A leucine in one of the target's helices lies at the heart of the site, with nonpolar neighbors on one side and acidic ones on the other. The target is a helix-turn-helix DNA-binding protein from Caudoviricetes, and the binder is an antibody Fv.

Target: MTMNTDDPLLTPKETADLLSIPLSTLRYWRSENKGPAPTKLGYRTVRYRRSTVLKYAASREQRADG

Starting design: VH: EVQLVESGGGLVQPGGSLRLSCAASGYLGGLVHLNWVRQAPGKGLEWVGMILVILGIIRYNQKFKDRFTISVDKSKNTLYLQMNSLRAEDTAVYYCARREFLGGALILAYWGQGTLVTVSS VL: DIQMTQSPSSLSASVGDRVTITCRASKTVYNRLAWYQQKPGKAPKLLIYSASTLQSGVPSRFSGSGSGTDFTLTISSLQPEDFATYYCQQNYDLPYTFGQGTKVEIK

Here is the predicted structure of the unmutated complex.
Amino acid sequence: MTMNTDDPLLTPKETADLLSIPLSTLRYWRSENKGPAPTKLGYRTVRYRRSTVLKYAASREQRADG
Amino acid sequence: EVQLVESGGGLVQPGGSLRLSCAASGYLGGLVHLNWVRQAPGKGLEWVGMILVILGIIRYNQKFKDRFTISVDKSKNTLYLQMNSLRAEDTAVYYCARREFLGGALILAYWGQGTLVTVSS
Amino acid sequence: DIQMTQSPSSLSASVGDRVTITCRASKTVYNRLAWYQQKPGKAPKLLIYSASTLQSGVPSRFSGSGSGTDFTLTISSLQPEDFATYYCQQNYDLPYTFGQGTKVEIK
């Protein structure tokens, strides 16, 4: 069993896939200063740290009712 | 350890409905995706859809979107597949699978043993 | 949808043989390609992900290669437990799609 404990920098495509949203939705969120906070690595290079994506998802978690 | 146990398969007539369950072990609060994959007897594998549990975001193979519904009950750690308007070609073993993020790729790494659905007159 | 085509559909081989299975995608999937082994009555088991990375616990006689549209699974010295059906799967775009499978049978 591989534990998912690493904190890599993700491409926008990888981030969209991880969140199960279209890449266009992630790009729209970034243009509106919404969604997980990006990390700029240089001119025109945008990445997302996995831990930041997880924090974003946790902050928007749908409540589970039993 | 990751364990997935499917249930709810059985014999159903064409036009009928059936709800499958997948009891999942472990923490589902992270970026966990649970998937349904099916395999008709003697045939290959076909992805049905998945849910990102923490956000409730669902993605379907468009082939099934109008008849199948995926949901999760977080309090029971249980994934569901509601199948309506069943047809003979829906006869298959239905697997629950957990998607893992490995080396930058999203992989169906853990699978249950499946539950058989038979759609027959 | 990205179509995945495996070749051959089946093969017969003896213990110790080198076995090669190919998988072709209808468009580039880069390195987003996995290989699975499936025995009768069992769920698929992940062997290789990202085209060439061996999953933990998988014997080193299994190897994967390729990128883009053309991929190969190789078993360097076939063992009795390797008689199974093998599937490739692309995980680049939804819907995820599988090859039709390659059945490896004992000669």

Nothing here is measured in a laboratory: the structures are predictions, and each effect is judged by computation. Numbering is sequential along each chain. Binder residues are marked VH or VL, and unmarked residues belong to the target.

Initially, that leucine, Leu18, contacts VH Leu31, His33 and Leu106. CDR-H2 spans Leu19, Ser20 and the helix bearing Ala57, while VL forms salt bridges with Lys13 and Glu14. The starting design is the first lead.

## Trial 1: VH G56L

With G56L in CDR-H2, the modelled interface improves. The glycine only grazes Gln62, whereas leucine packs against Gln62 and Ala64, probably adding buried surface at the edge of the site. This variant becomes the current lead.

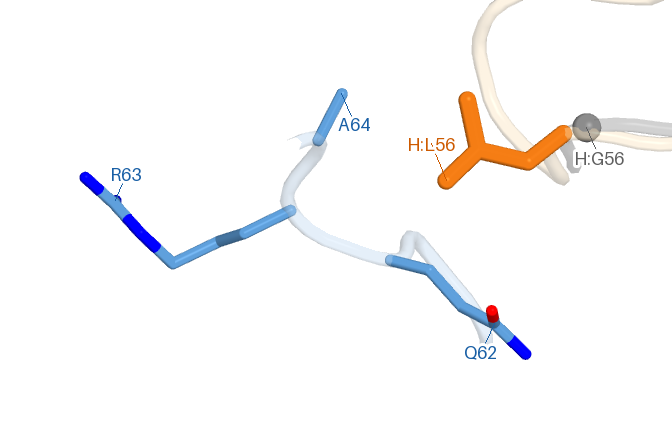
VH G56L near target Gln62, Arg63 and Ala64, with the old side chain in gray, the new one in orange and target residues in blue. These views use one predicted model apiece and draw its polar contacts as dashes; only those that persist from model to model count as bonds in the text.

## Trial 2: VH L55H

The calculation strongly disfavors L55H, which is discarded. VH Leu55 rests against Ala57 and Arg60, a surface that may suit an aliphatic group better than a polar ring. The histidine variant yields no reliable pose to test that idea.

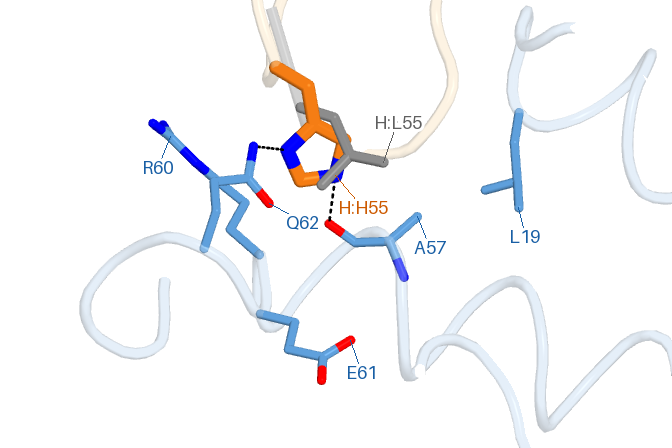
VH L55H with target Ala57, Arg60 and nearby residues.

## Trial 3: VH F101W

F101W in CDR-H3 leaves predicted affinity essentially unchanged, so phenylalanine stays. Both rings contact Leu10 and Arg50, and tryptophan trades Pro8 for Leu18, apparently an even exchange of nonpolar packing.

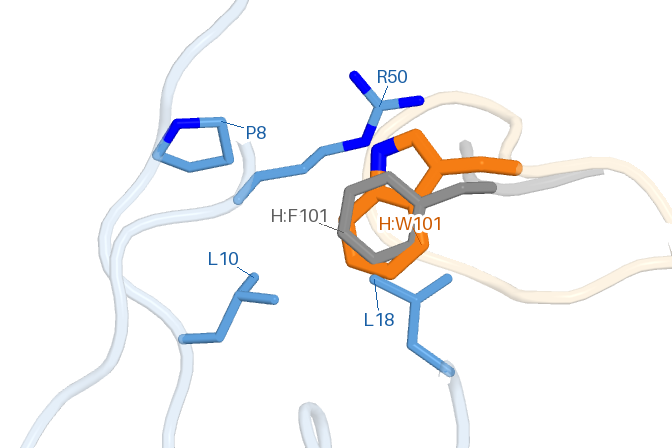
VH F101W with target Pro8, Leu10, Leu18 and Arg50.

## Trial 4: VH L106M

Predicted affinity increases with L106M, which joins the current lead. Leucine at this CDR-H3 position packs against Asp17 and Leu18, while methionine merely brushes Asp17. VH Phe101 meanwhile shifts from Pro8 to Leu18, so the flexible methionine may help by letting its neighbor settle.

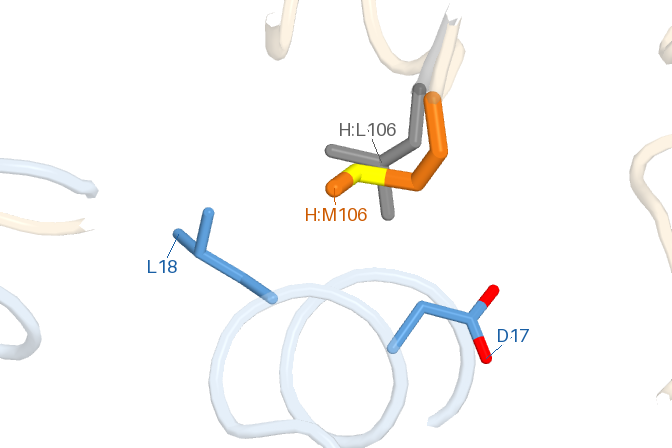
VH L106M with target Asp17 and Leu18.

## Trial 5: VH L56G

The modelled interface deteriorates on reverting to glycine with L56G, and leucine is retained. Packing against Gln62 and Ala64 dwindles to a glancing contact with Gln62. A backbone hydrogen bond from VH Leu55 to Gln62 appears but evidently does not compensate.

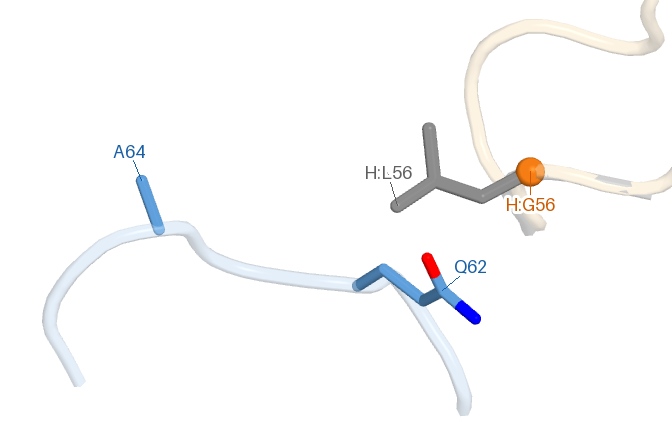
VH L56G with target Gln62 and Ala64.

## Trial 6: VH L52Q

The L52Q variant is expected to be a much weaker binder and is set aside. Leucine at this CDR-H2 position packs against Leu19, whereas glutamine lies against Ser20. VH Leu31 gains Ala57, but VH Ile54 loses Ala58 and VH Leu55 loses Ala57, suggesting that the polar amide unsettles a hydrophobic cluster.

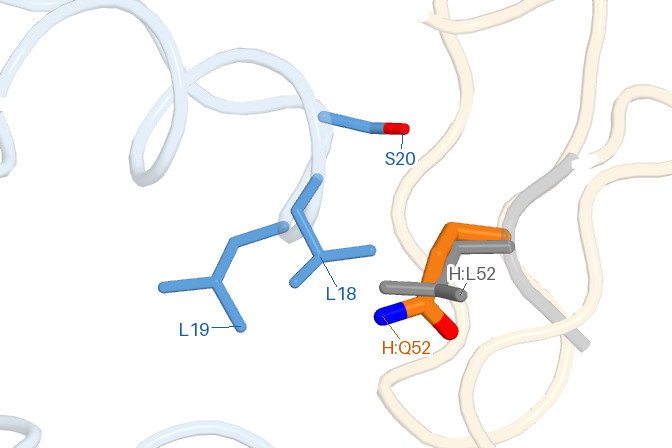
VH L52Q with target Leu18, Leu19 and Ser20.

## Trial 7: VH L56D

Predicted affinity decreases sharply with L56D, leaving the current lead in place. The variant cannot be positioned with confidence. Aspartate presumably supplies little of the leucine's packing against Gln62 and Ala64, and its charge would be costly to bury.

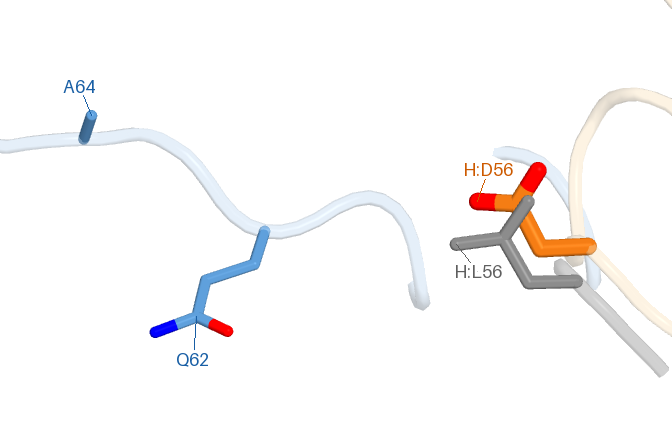
VH L56D with target Gln62 and Ala64.

## Trial 8: VH R99S

R99S in CDR-H3 is favored by the calculation and carried forward. Arginine hydrogen-bonds to the Asp17 backbone, while serine makes no persistent target contact. Elsewhere, VH Asp73 meets Gly66. These contacts do not readily explain the gain, though removing a bulky, charged group could ease crowding.

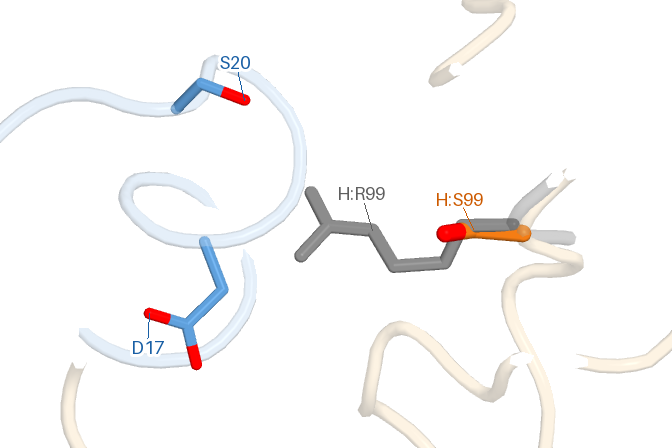
VH R99S with target Asp17 and Ser20.

## Trial 9: VH G29P

G29P in CDR-H1 gives what is expected to be a stronger binder, and it becomes the current lead. Neither residue steadily contacts the target, but VH Leu31 now packs against Ala57 and VH Met106 against Asp17. Proline may act indirectly by stiffening the loop.

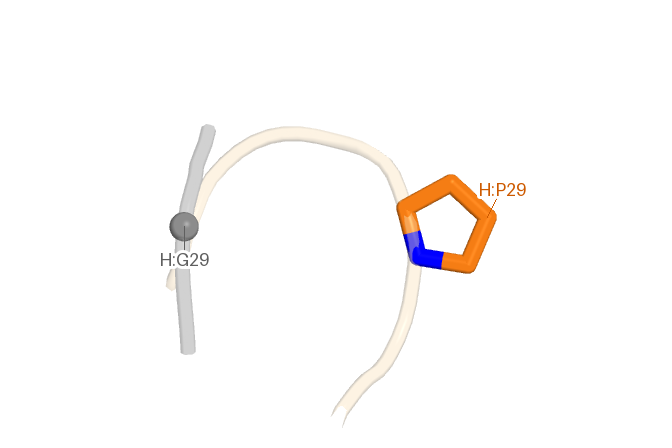
VH G29P, with the old binder laid onto the new pose and no target residue close enough to draw.

## Trial 10: VH L55Y

The modelled interface deteriorates markedly with L55Y, which is not adopted. Tyrosine keeps the contacts with Ala57 and Arg60, but its ring seems to displace its neighbors. VH Ile54 loses both Ala57 and its backbone hydrogen bond with Gln62, and VH Leu56 leaves Gln62. A hydrogen bond from VH His33 to Ser20 and a salt bridge from VL Arg32 to Glu14 form without offsetting the loss.

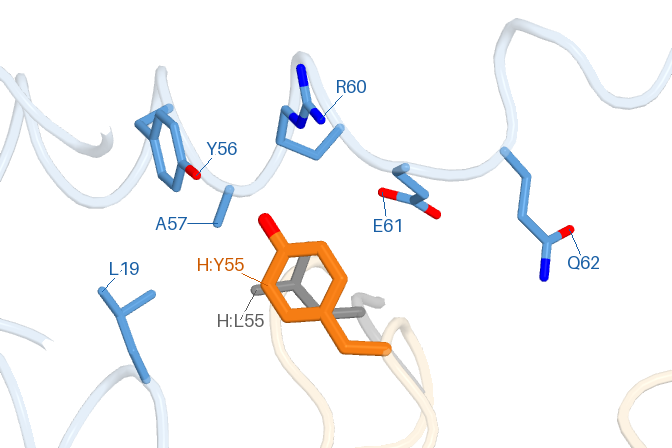
VH L55Y with target Ala57, Arg60, Gln62 and nearby residues.

## Trial 11: VH G104R

G104R in CDR-H3 is disfavored by the calculation, and glycine remains. The glycine scarcely reaches Glu14, whereas arginine forms a salt bridge with it and hydrogen-bonds to the Leu9 backbone. VH Phe101 gains Arg50 but loses Glu14, VH His33 loses packing on Leu18, and VH Met106 loses Asp17. The new polar contacts apparently cost more in packing than they return.

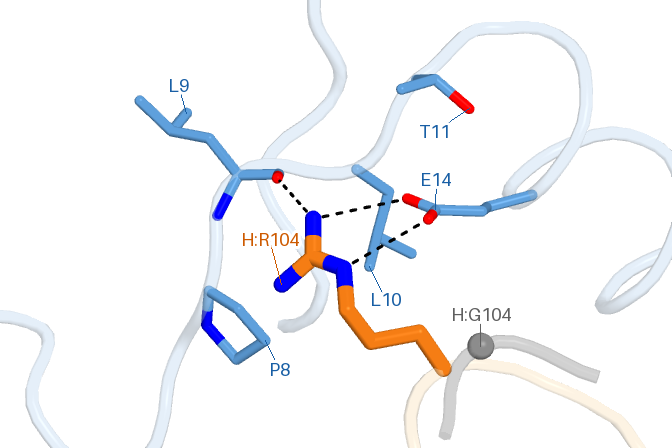
VH G104R with target Leu9, Glu14 and nearby residues.

## Trial 12: VH R59H

Predicted affinity decreases with R59H in CDR-H2, so arginine is kept. Histidine preserves the hydrogen bond to the Ser20 backbone but not the packing against Ser20 and Pro22, probably because it is shorter. VH Met50 also loses Ser20, and VH Met106 loses Asp17.

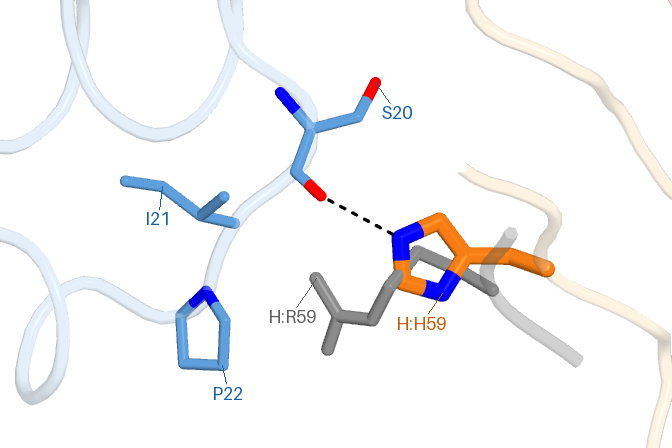
VH R59H with target Ser20, Ile21 and Pro22.

## Trial 13: VH L31F

The calculation is indifferent to L31F in CDR-H1, and the current lead stands. Phenylalanine retains the leucine's contacts with Leu18, Leu54 and Ala57 and adds Leu19. This nonpolar patch seems to accept either side chain.

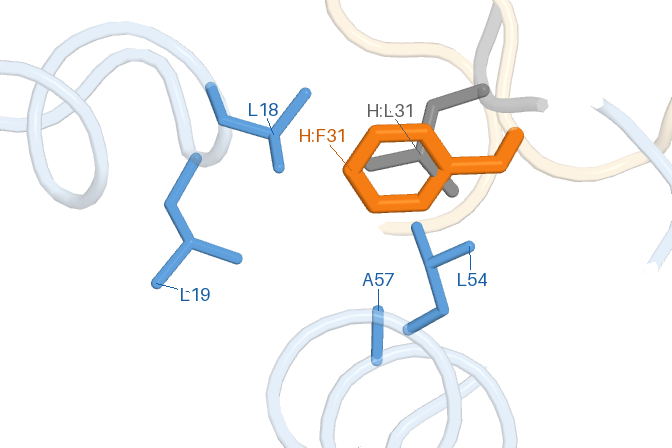
VH L31F with target Leu18, Leu19, Leu54 and Ala57.

## Trial 14: VH F101Y

F101Y is expected to make a far weaker binder and is dropped. Phenylalanine packs against Leu10, Glu14 and Leu18, while tyrosine retains Leu18 and hydrogen-bonds to the Glu14 backbone. VL Arg32 switches its salt bridge from Asp17 to Glu14, VH Met50 loses Ser20, and VH Met106 loses Asp17. Satisfying the hydroxyl may pull the ring away from Leu10.

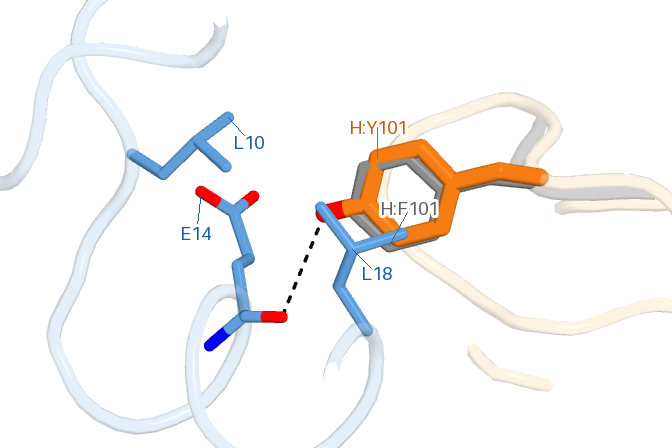
VH F101Y with target Leu10, Glu14 and Leu18.

## Trial 15: VH F101N

With F101N the modelled interface deteriorates, and phenylalanine again stays. Asparagine touches Leu18 and hydrogen-bonds to Arg50 but gives up Leu10 and Glu14. Both disfavored substitutions here lose Leu10, which the tolerated tryptophan keeps, suggesting that this nonpolar contact matters.

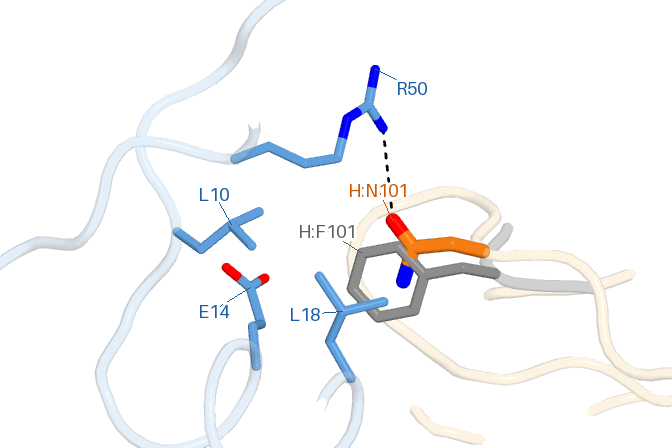
VH F101N with target Leu10, Glu14, Leu18 and Arg50.

## Trial 16: VH I54F

The calculation disfavors I54F in CDR-H2, and it is not kept. Both residues pack against Ala57, Ala58 and Glu61 and form a backbone hydrogen bond with Gln62. The contacts therefore leave the decline unexplained, although a rigid ring may fit this helix less snugly.

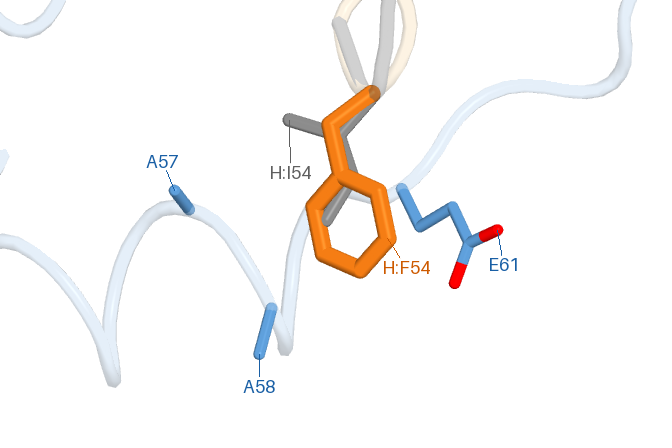
VH I54F with target Ala57, Ala58 and Glu61.

## Trial 17: VH L55P

L55P decreases predicted affinity and is discarded. Proline still contacts Ala57 and Arg60, but, as with tyrosine, VH Ile54 loses Ala57 and its bond with Gln62, and VH Leu56 loses Gln62. Leucine thus appears to support the shape of the surrounding loop.

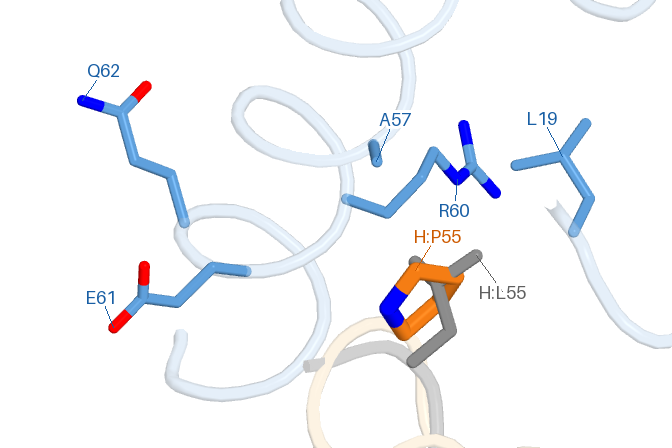
VH L55P with target Ala57, Arg60, Gln62 and nearby residues.

## Final design

The best design carries VH G29P/G56L/R99S/L106M. Its interface is confidently predicted, and it is expected to be a much stronger binder than the starting design.

Final design: VH: EVQLVESGGGLVQPGGSLRLSCAASGYLPGLVHLNWVRQAPGKGLEWVGMILVILLIIRYNQKFKDRFTISVDKSKNTLYLQMNSLRAEDTAVYYCARSEFLGGAMILAYWGQGTLVTVSS VL: DIQMTQSPSSLSASVGDRVTITCRASKTVYNRLAWYQQKPGKAPKLLIYSASTLQSGVPSRFSGSGSGTDFTLTISSLQPEDFATYYCQQNYDLPYTFGQGTKVEIK

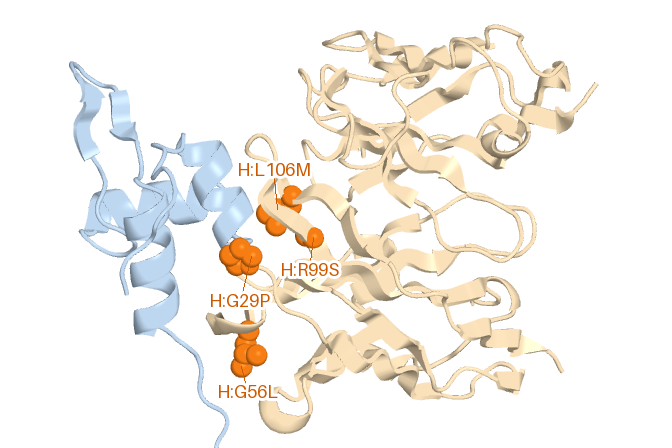
The final complex, with the target in pale blue, the binder in pale orange and side chains that differ from the start as orange spheres.

## What the target wants

The predictions favor nonpolar coverage of Leu18, Leu19 and the Ala57 helix. In CDR-H2 this means aliphatic side chains: VH Leu52, Ile54 and Leu55, with Leu56 extending to Gln62. VH position 31 accepts leucine or phenylalanine, and VH position 101 suits phenylalanine or tryptophan reaching Leu10. VH Arg59 provides the length to cover Ser20 and Pro22. VH Pro29, the small VH Ser99 and the flexible VH Met106 are favored, probably through indirect effects.

Polar contacts complete the modelled interface, although no trial mutates these residues: VH His33 bonds to the Leu18 backbone, VH Lys74 pairs with Glu61, VL Arg32 pairs with Asp17, and VL Tyr92 and Asp93 engage Lys13.

The calculations argue against glutamine at VH 52, phenylalanine at VH 54, ring-bearing residues at VH 55, glycine or aspartate at VH 56, and histidine at VH 59. They also disfavor new hydrogen bonds or salt bridges that come at the expense of packing, as with tyrosine or asparagine at VH 101 and arginine at VH 104.